# Designing a minibinder against a yeast DUF952 protein

The target was a DUF952 domain-containing protein from Saccharomycetales, possibly represented here by a single domain. All structures and binding effects below were computed, and none was measured.

Target sequence: MVLYKILNEAPAEAAKDGSVPASTVLPLTPLDAKDGFIHLSTGDQLEGTLNAFFSDSTSVVLLYIDAPNSKESPILEGKTGNRPDSIIKWDWVESRKTYFAHIYGNLTNGDITKVVSITKSGARWENLDL

Starting design: MTPRERAERALRRALAENPDNDDEKLYDDGDRAVYRIEQNGRLLYLVIQYAADGKGADYAAVFEPYRDASGRLRFRRSAFQ

In silico complex, binder last:
């Protein structure tokens, strides 16, 4: 399944032009660092998360992450730089009344399959073209 | 008031009440928090509105401080969010 990391801007470590080794660890956002895990979204969760946390942004970057099709998968599926100690857990988020995927451990360049900019079409994030 | 405007107000209050505090946690009352973070040689501020269960955020914003042309302290949303 595809999971998404939303960022205001792509870090240099996320480049997919061949200039960045697959084992390169991505920097944590301040919130991810404070919480101790990397926040991810499913495609269906993107609109809600964007409107809650990125409402004043006109564009964002999506990191596409190809993950196992199981909420109980203990390891990110990656090409290189994948680590046995980097696991996806699906945690309950009370404010959203559903489970969100979180990475406990590192995210590396090799875990990213695609980097895409998306732009808000109006006053709200809606009709996302994924 | 927008979520961003509320977050910036909380940040300004935390800095005003803690002018000499260089600790990571500047303010935390269990409802809202303000953190001072150094990342890649840059000073950032994380403002969190906690969820009702206290285990996550209903809103979060990362601000980068700067001085405008008149020397007044301003904040912009960080690229590192």
């Amino acid at each position: 399944m595809v999971l998404y990391k939303i960022l205001n801007e792509a870090p240099a470590e996320a480049a997919k032009d061949g200039s960045v080794p697959a084992s390169t660890v991505l920097p944590l956002t301040p919130l991810d660092a404070k919480d101790g895990f990397i926040h991810l979204s499913t495609g269906d969760q993107l609109e809600g998360t964007l409107n809650a946390f990125f409402s004043d942004s006109t564009s964002v970057v999506l990191l596409y992450i190809d993950a196992p099709n199981s909420k109980e998968s203990p390891i990110l599926e990656g090409k290189t730089g994948n680590r046995p100690d980097s696991i996806i857990k699906w945690d309950w988020v009370e404010s959203r009344k559903t489970y969100f995927a979180h990475i406990y451990g590192n995210l590396t360049n090799g875990d990213i399959t695609k980097v895409v900019s998306i732009t808000k079409s109006g006053a709200r994030w809606e009709n996302l073209d994924l | 008031m927008t979520p961003r405007e509320r977050a910036e107000r909380a940040l300004r209050r935390a800095l005003a009440e803690n002018p000499d505090n260089d600790d990571e946690k500047l303010y935390d009352d269990g409802d809202r928090a303000v953190y001072r973070i150094e990342q890649n040689g840059r000073l950032l501020y994380l403002v969190i509105q906690y969820a009702a269960d206290g285990k996550g955020a209903d809103y979060a914003a990362v601000f980068e401080p700067y001085r405008d042309a008149s020397g007044r302290l301003r904040f912009r949303r960080s690229a590192f969010q």

The 81-residue binder lay with its sheet against the target's P30, L31, K34 and F53, using Y35, L46, A60 and V62. Binder Q39 hydrogen-bonded to the backbone of target L28, and binder D58 to target S95. Binder R4 and R77 formed salt bridges with target D56, while the binder's tail ran along target N8, E9, F53 and F54.

## Candidate 1

Mutating L to I at position 44 and A to E at position 79 made predicted binding far weaker. Binder L44 had only grazed target P30, while A79, in the tail, had rested against target E9. No reliable pose emerged. A glutamate beside E9 may have brought like charges together, though the mutations were not tested separately.

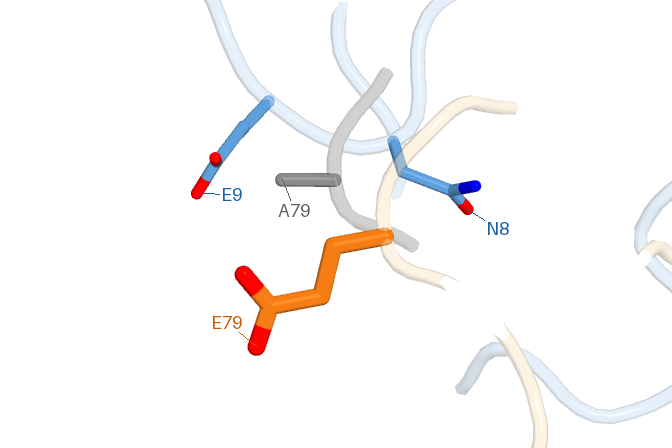
A to E at position 79 beside target N8 and E9, with the old side chain gray, the new one orange and target residues blue. Here and below, any dashes link polar atoms that lie close in one sampled model; the discussion ignores those that don't recur across predictions.

## Candidate 2

With L to F at position 46 and D to E at position 58, the design ranked far worse. Both were strand positions: L46 had packed against target P30 and K34, and D58 had hydrogen-bonded to target S95. The complex could not be modelled confidently, perhaps because either larger side chain crowded a close fit.

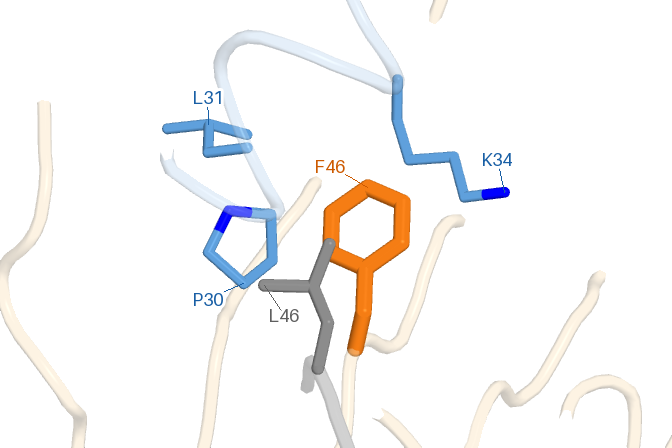
L to F at position 46, with target P30, L31 and K34.

## Candidate 3

R to K at position 77 and F to Y at position 80 left the ranking about the same. Lysine, also long and positive, kept the salt bridge to target D56 and the hydrogen bond to the target's F53 backbone. Tyrosine, like phenylalanine, only brushed target T29 and P30. Binder D53 and Y59 gained packing on target E94 and F53, respectively. The starting design remained the current lead.

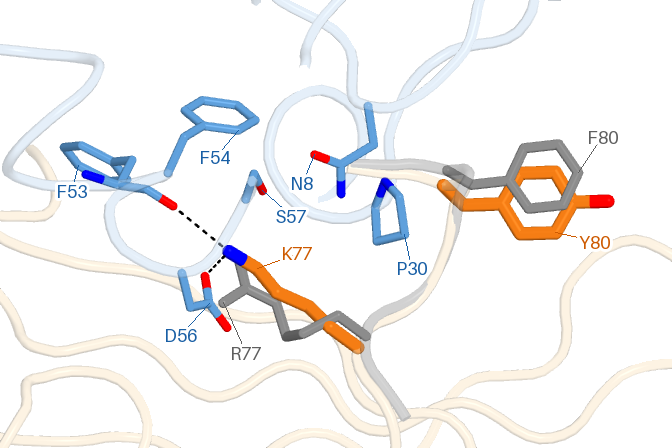
R to K at position 77 and F to Y at position 80, with target N8, P30, F53, F54, D56 and S57.

## Candidate 4

P to N at position 3, N to R at position 40 and F to Y at position 80 ranked better and together became the current lead. N3, in the first helix, merely grazed target A52. Loop position 40, previously without steady contact, now formed a salt bridge with target E13 and packed on P27. Y80 settled against target P11, P27, L28 and T29, hydrogen-bonding to the P27 backbone.

Binder A79 also gained a backbone hydrogen bond with target E9, and Y59 packed on target F53, while Q81 lost its contacts with F53 and F54. Since Y80 had brought no gain in candidate 3, the new charge pair was a plausible contributor, though not an isolated one.

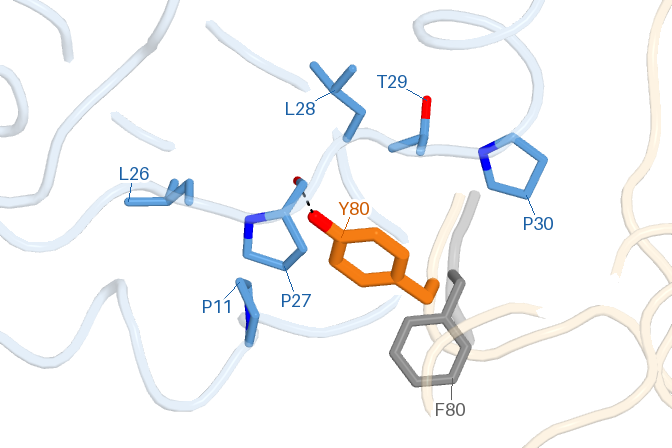
F to Y at position 80, with target P11 and L26 through P30.

## Candidate 5

Predicted binding was far weaker after Q to M at position 39 and R to K at position 77. Strand residue Q39 had touched target P30 and hydrogen-bonded to the L28 backbone, a bond methionine could not donate. R77 had held target F53 and D56. With no dependable pose, the cause stayed unclear, although lysine had been tolerated in candidate 3.

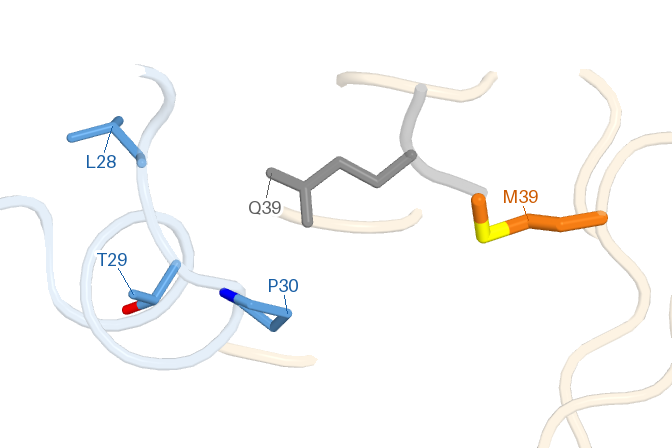
Q to M at position 39, laid onto the earlier design's pose, with target L28, T29 and P30.

## Candidate 6

The pairing of Y to D at position 35 with Y to F at position 59 ranked far worse. These strand tyrosines had packed on target K34 and on target A52 and F53, respectively, and the variant found no convincing placement. Aspartate could in principle pair with lysine, but it removed a broad packing surface and generally suits strands poorly. That seemed a likelier cause than losing the hydroxyl at 59.

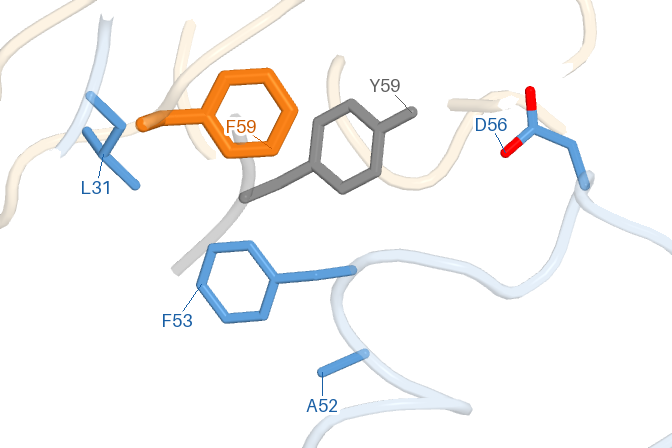
Y to F at position 59, laid onto the earlier design's pose, with target L31, A52, F53 and D56.

## Candidate 7

R to Y at position 40 and Q to Y at position 81 gave far weaker predicted binding. Y40 kept contact with target P27 and hydrogen-bonded to the L28 backbone, but lost the E13 salt bridge. Y81 lay on target T29 without the former backbone bond to N8, and binder Y80 came away from P27 and L28. The new contacts, including binder L46 on target L31, apparently could not compensate.

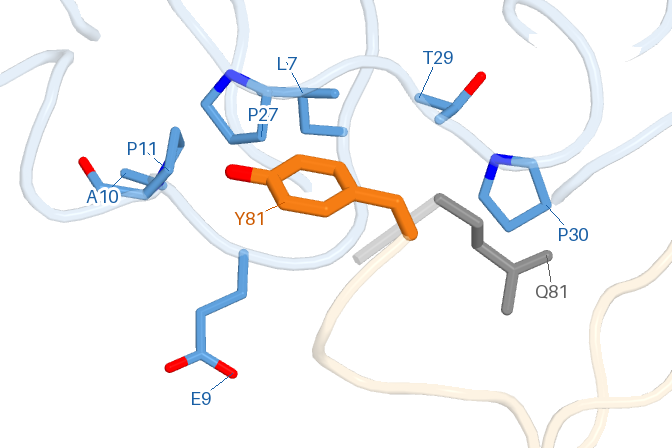
Q to Y at position 81, with target L7, E9, A10, P11, P27, T29 and P30.

## Candidate 8

N to Q at position 3, R to N at position 4 and Q to L at position 81 ranked far worse. N3 had hardly touched the target, but R4 had formed a salt bridge with target D56, and Q81 a backbone bond with target N8. The resulting pose was too uncertain to read. Losing the positive charge near D56 was one possible cause.

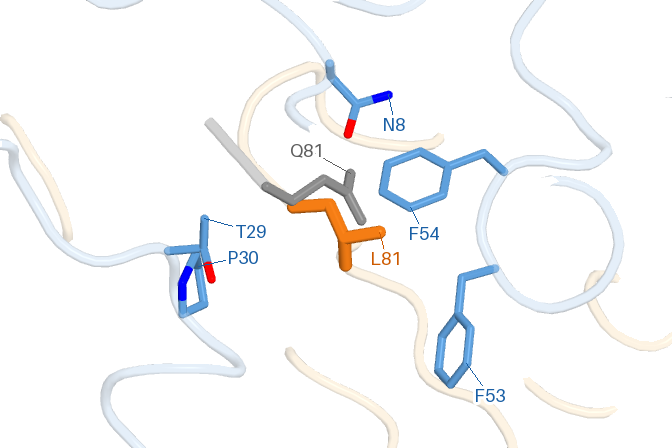
Q to L at position 81, with target N8, T29, P30, F53 and F54.

## Candidate 9

Reverting R to N at position 40 and Y to F at position 80 weakened predicted binding. The short, neutral N40 lost both target E13 and P27. F80 still packed on target P27, L28 and T29, but without the hydrogen bond or the P11 contact. This suggested that at least one of these positions had mattered in candidate 4.

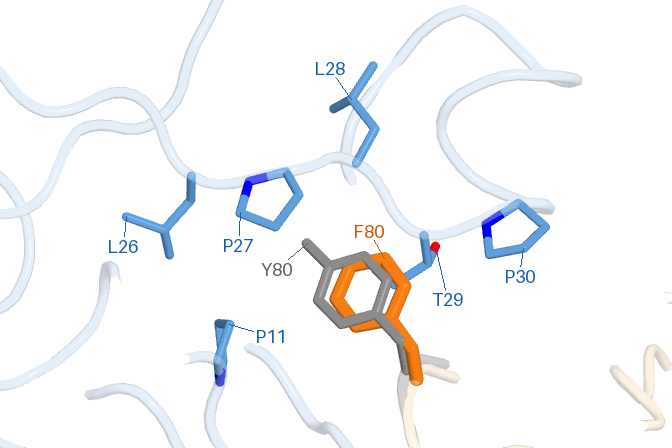
Y to F at position 80, with target P11 and L26 through P30.

## Candidate 10

Q to R at position 49 and R to K at position 77 strengthened predicted binding, and both were carried forward. Strand position 49 made no steady target contact before or after. K77 traded its hold on target F53 and D56 for a hydrogen bond to S57. Binder L46 gained target L31 and I48 gained target K34, while Y59 left F53. Closer seating of the sheet may have helped, but the contacts did not show which mutation was responsible.

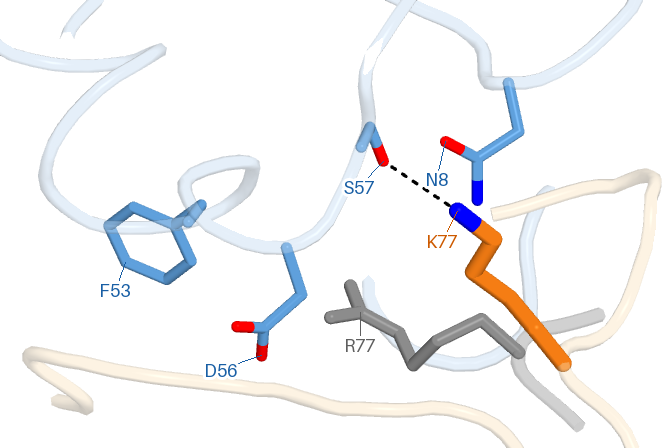
R to K at position 77, with target N8, F53, D56 and S57.

## Candidate 11

R to E at position 12 with Q to M at position 39 ranked better and became the current lead. Helix position 12 stayed clear of the target. M39 gave up the backbone hydrogen bond but lay along target L28, T29 and P30, a fit suited to a flexible, nonpolar chain. Binder K77 moved from target S57 to a salt bridge with D56, and Q81 regained target F54.

M39 and K77 had fared badly together in candidate 5. The only differences now were R49 and E12, so residues outside the interface appeared to matter, perhaps through the binder's fold or charge.

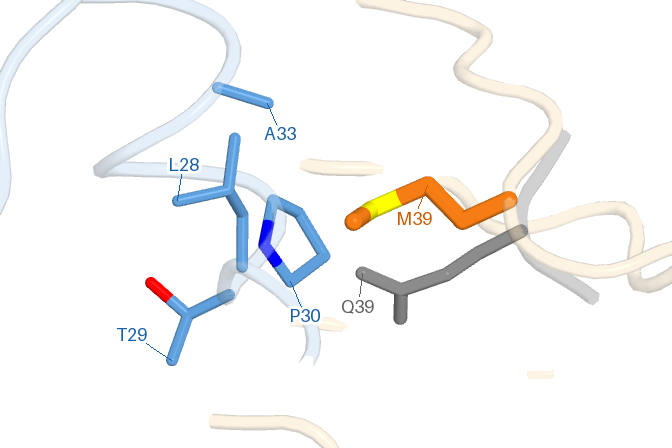
Q to M at position 39, with target L28, T29, P30 and A33.

## Candidate 12

The design ranked far worse with A to F at position 57 and Y to F at position 80. Loop residue A57 had lightly touched target F53, and in the current lead Y80 now only skimmed target T29 and P30. No trustworthy pose was obtained. A bulky ring at 57 may have disturbed the loop or crowded the target.

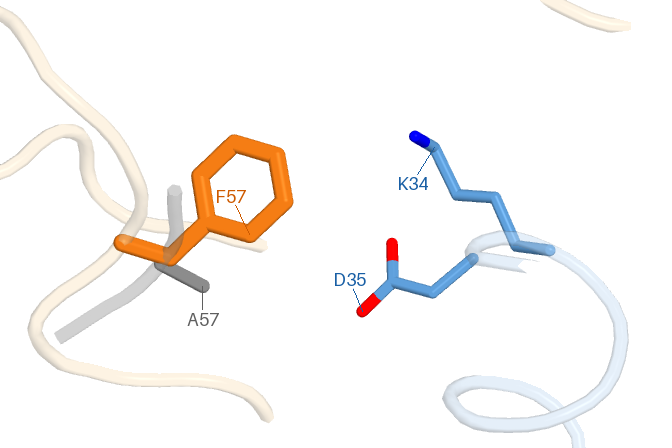
A to F at position 57, with target K34 and D35.

## Candidate 13

R to N at position 40, D to S at position 53 and A to P at position 57 made predicted binding far weaker. N40 lost the salt bridge to target E13 and scarcely reached P27. Binder S53 kept the loop's contact with target E94, and P57 grazed target L31 and F53. The missing charge pair was the clearest change, though proline may also have strained the loop.

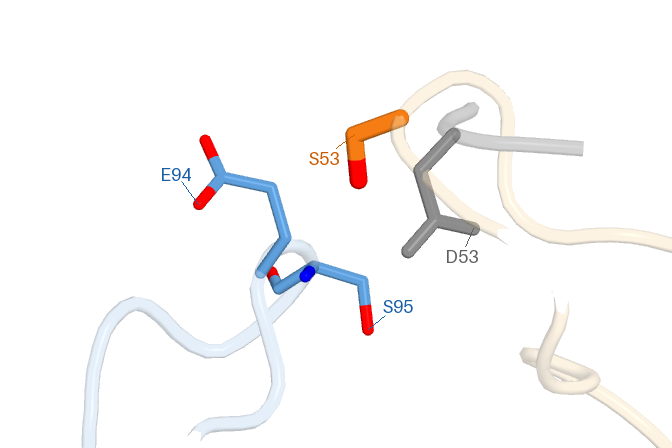
D to S at position 53, with target E94 and S95.

## Candidate 14

Combining R to L at position 40, I to F at position 48 and A to H at position 79 ranked far worse. L40 preserved packing on target P27 but could not pair with E13. F48 stayed on target K34, H79 added a hydrogen bond to target E9, and binder A57 packed on target F53. Once more, added contacts did not appear to make up for the arginine.

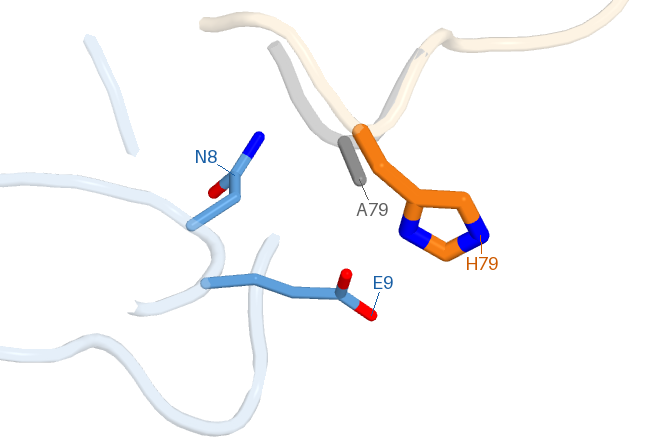
A to H at position 79, with target N8 and E9.

## Candidate 15

Predicted binding became far weaker with R to N at position 40, L to Y at position 46 and D to Q at position 53. The original residues had contacted target E13 and P27, the P30, L31 and K34 patch, and E94, respectively. The variant had no well-defined pose. Alongside the lost arginine, a ring at 46 was again suspect, as in candidate 2.

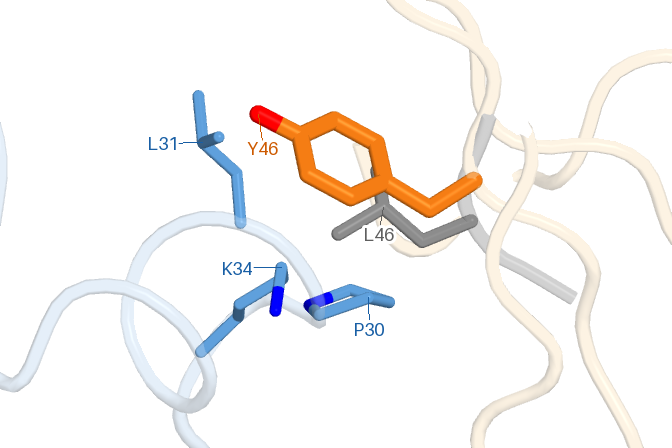
L to Y at position 46, with target P30, L31 and K34.

## Candidate 16

R to K at position 4 and Y to M at position 35 ranked far worse. K4 still packed on target D56, as R4 did in the current lead, and M35 still touched target K34. These unchanged contacts did not explain the drop.

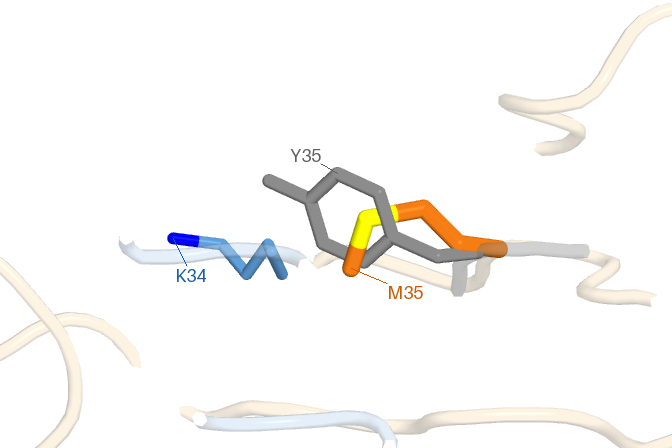
Y to M at position 35, with target K34.

## Candidate 17

L to I at position 26, M to L at position 39 and Y to F at position 80 left predicted binding about level, and the current lead was kept. Strand position 26 remained away from the target. L39 held target P30, exchanging L28 and T29 for A33, while binder I48 lost target K34. F80 grazed target T29 and P30 just as tyrosine had. The hydroxyl thus seemed dispensable here, pointing toward position 57 as the trouble in candidate 12.

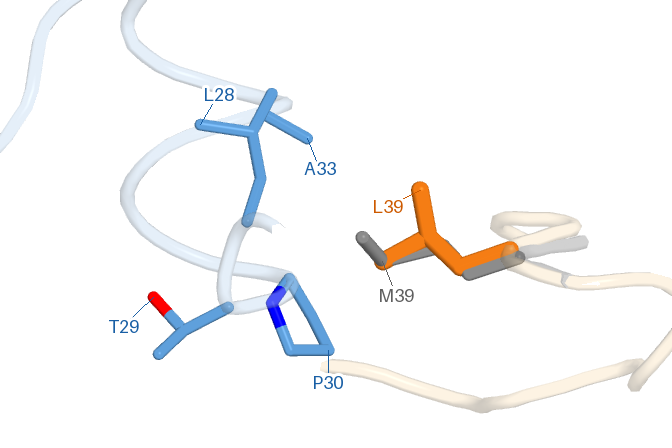
M to L at position 39, with target L28, T29, P30 and A33.

## The resulting design

Candidate 11 was the best overall, ranking far better than the start with a confidently predicted interface. It carried N3, E12, M39, R40, R49, K77 and Y80.

Final design: MTNRERAERALERALAENPDNDDEKLYDDGDRAVYRIEMRGRLLYLVIRYAADGKGADYAAVFEPYRDASGRLRFRKSAYQ

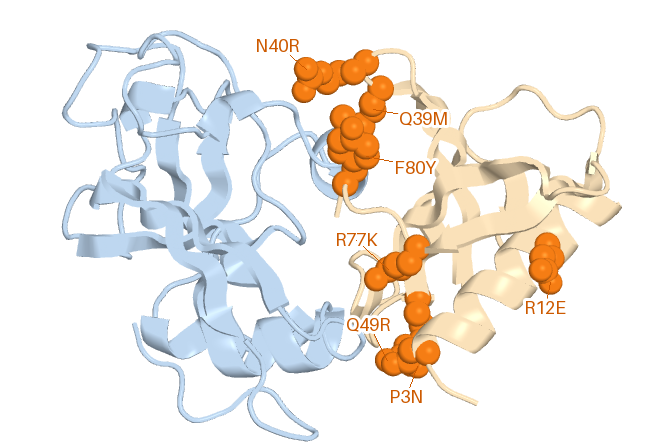
The whole final complex, with the target pale blue, the binder pale orange and side chains that differ from the start as orange spheres.

## What this target wants

The predictions favor a largely nonpolar sheet face over the target's L28 to K34 stretch and F53, supplied by binder Y35, I37, M39, L46, I48, A60 and V62. Methionine or leucine suited position 39 once R49 and E12 were present.

Around that patch, they favor positive side chains facing the target's acidic residues: arginine at binder position 40 for E13, lysine or arginine at 77 for D56, and the original arginine at 4. Every candidate that replaced R40 ranked worse, though always with other mutations present. The favored tail kept a small A79 against target E9, with S78 and Q81 making backbone bonds to target N8. Either tyrosine or phenylalanine served at 80.

The predictions disfavor designs with aromatic rings at binder position 46, larger residues at 57 or 79, or replacements of R4, Y35 or Q81. Each of these cautions rests on combined mutations rather than an isolated test.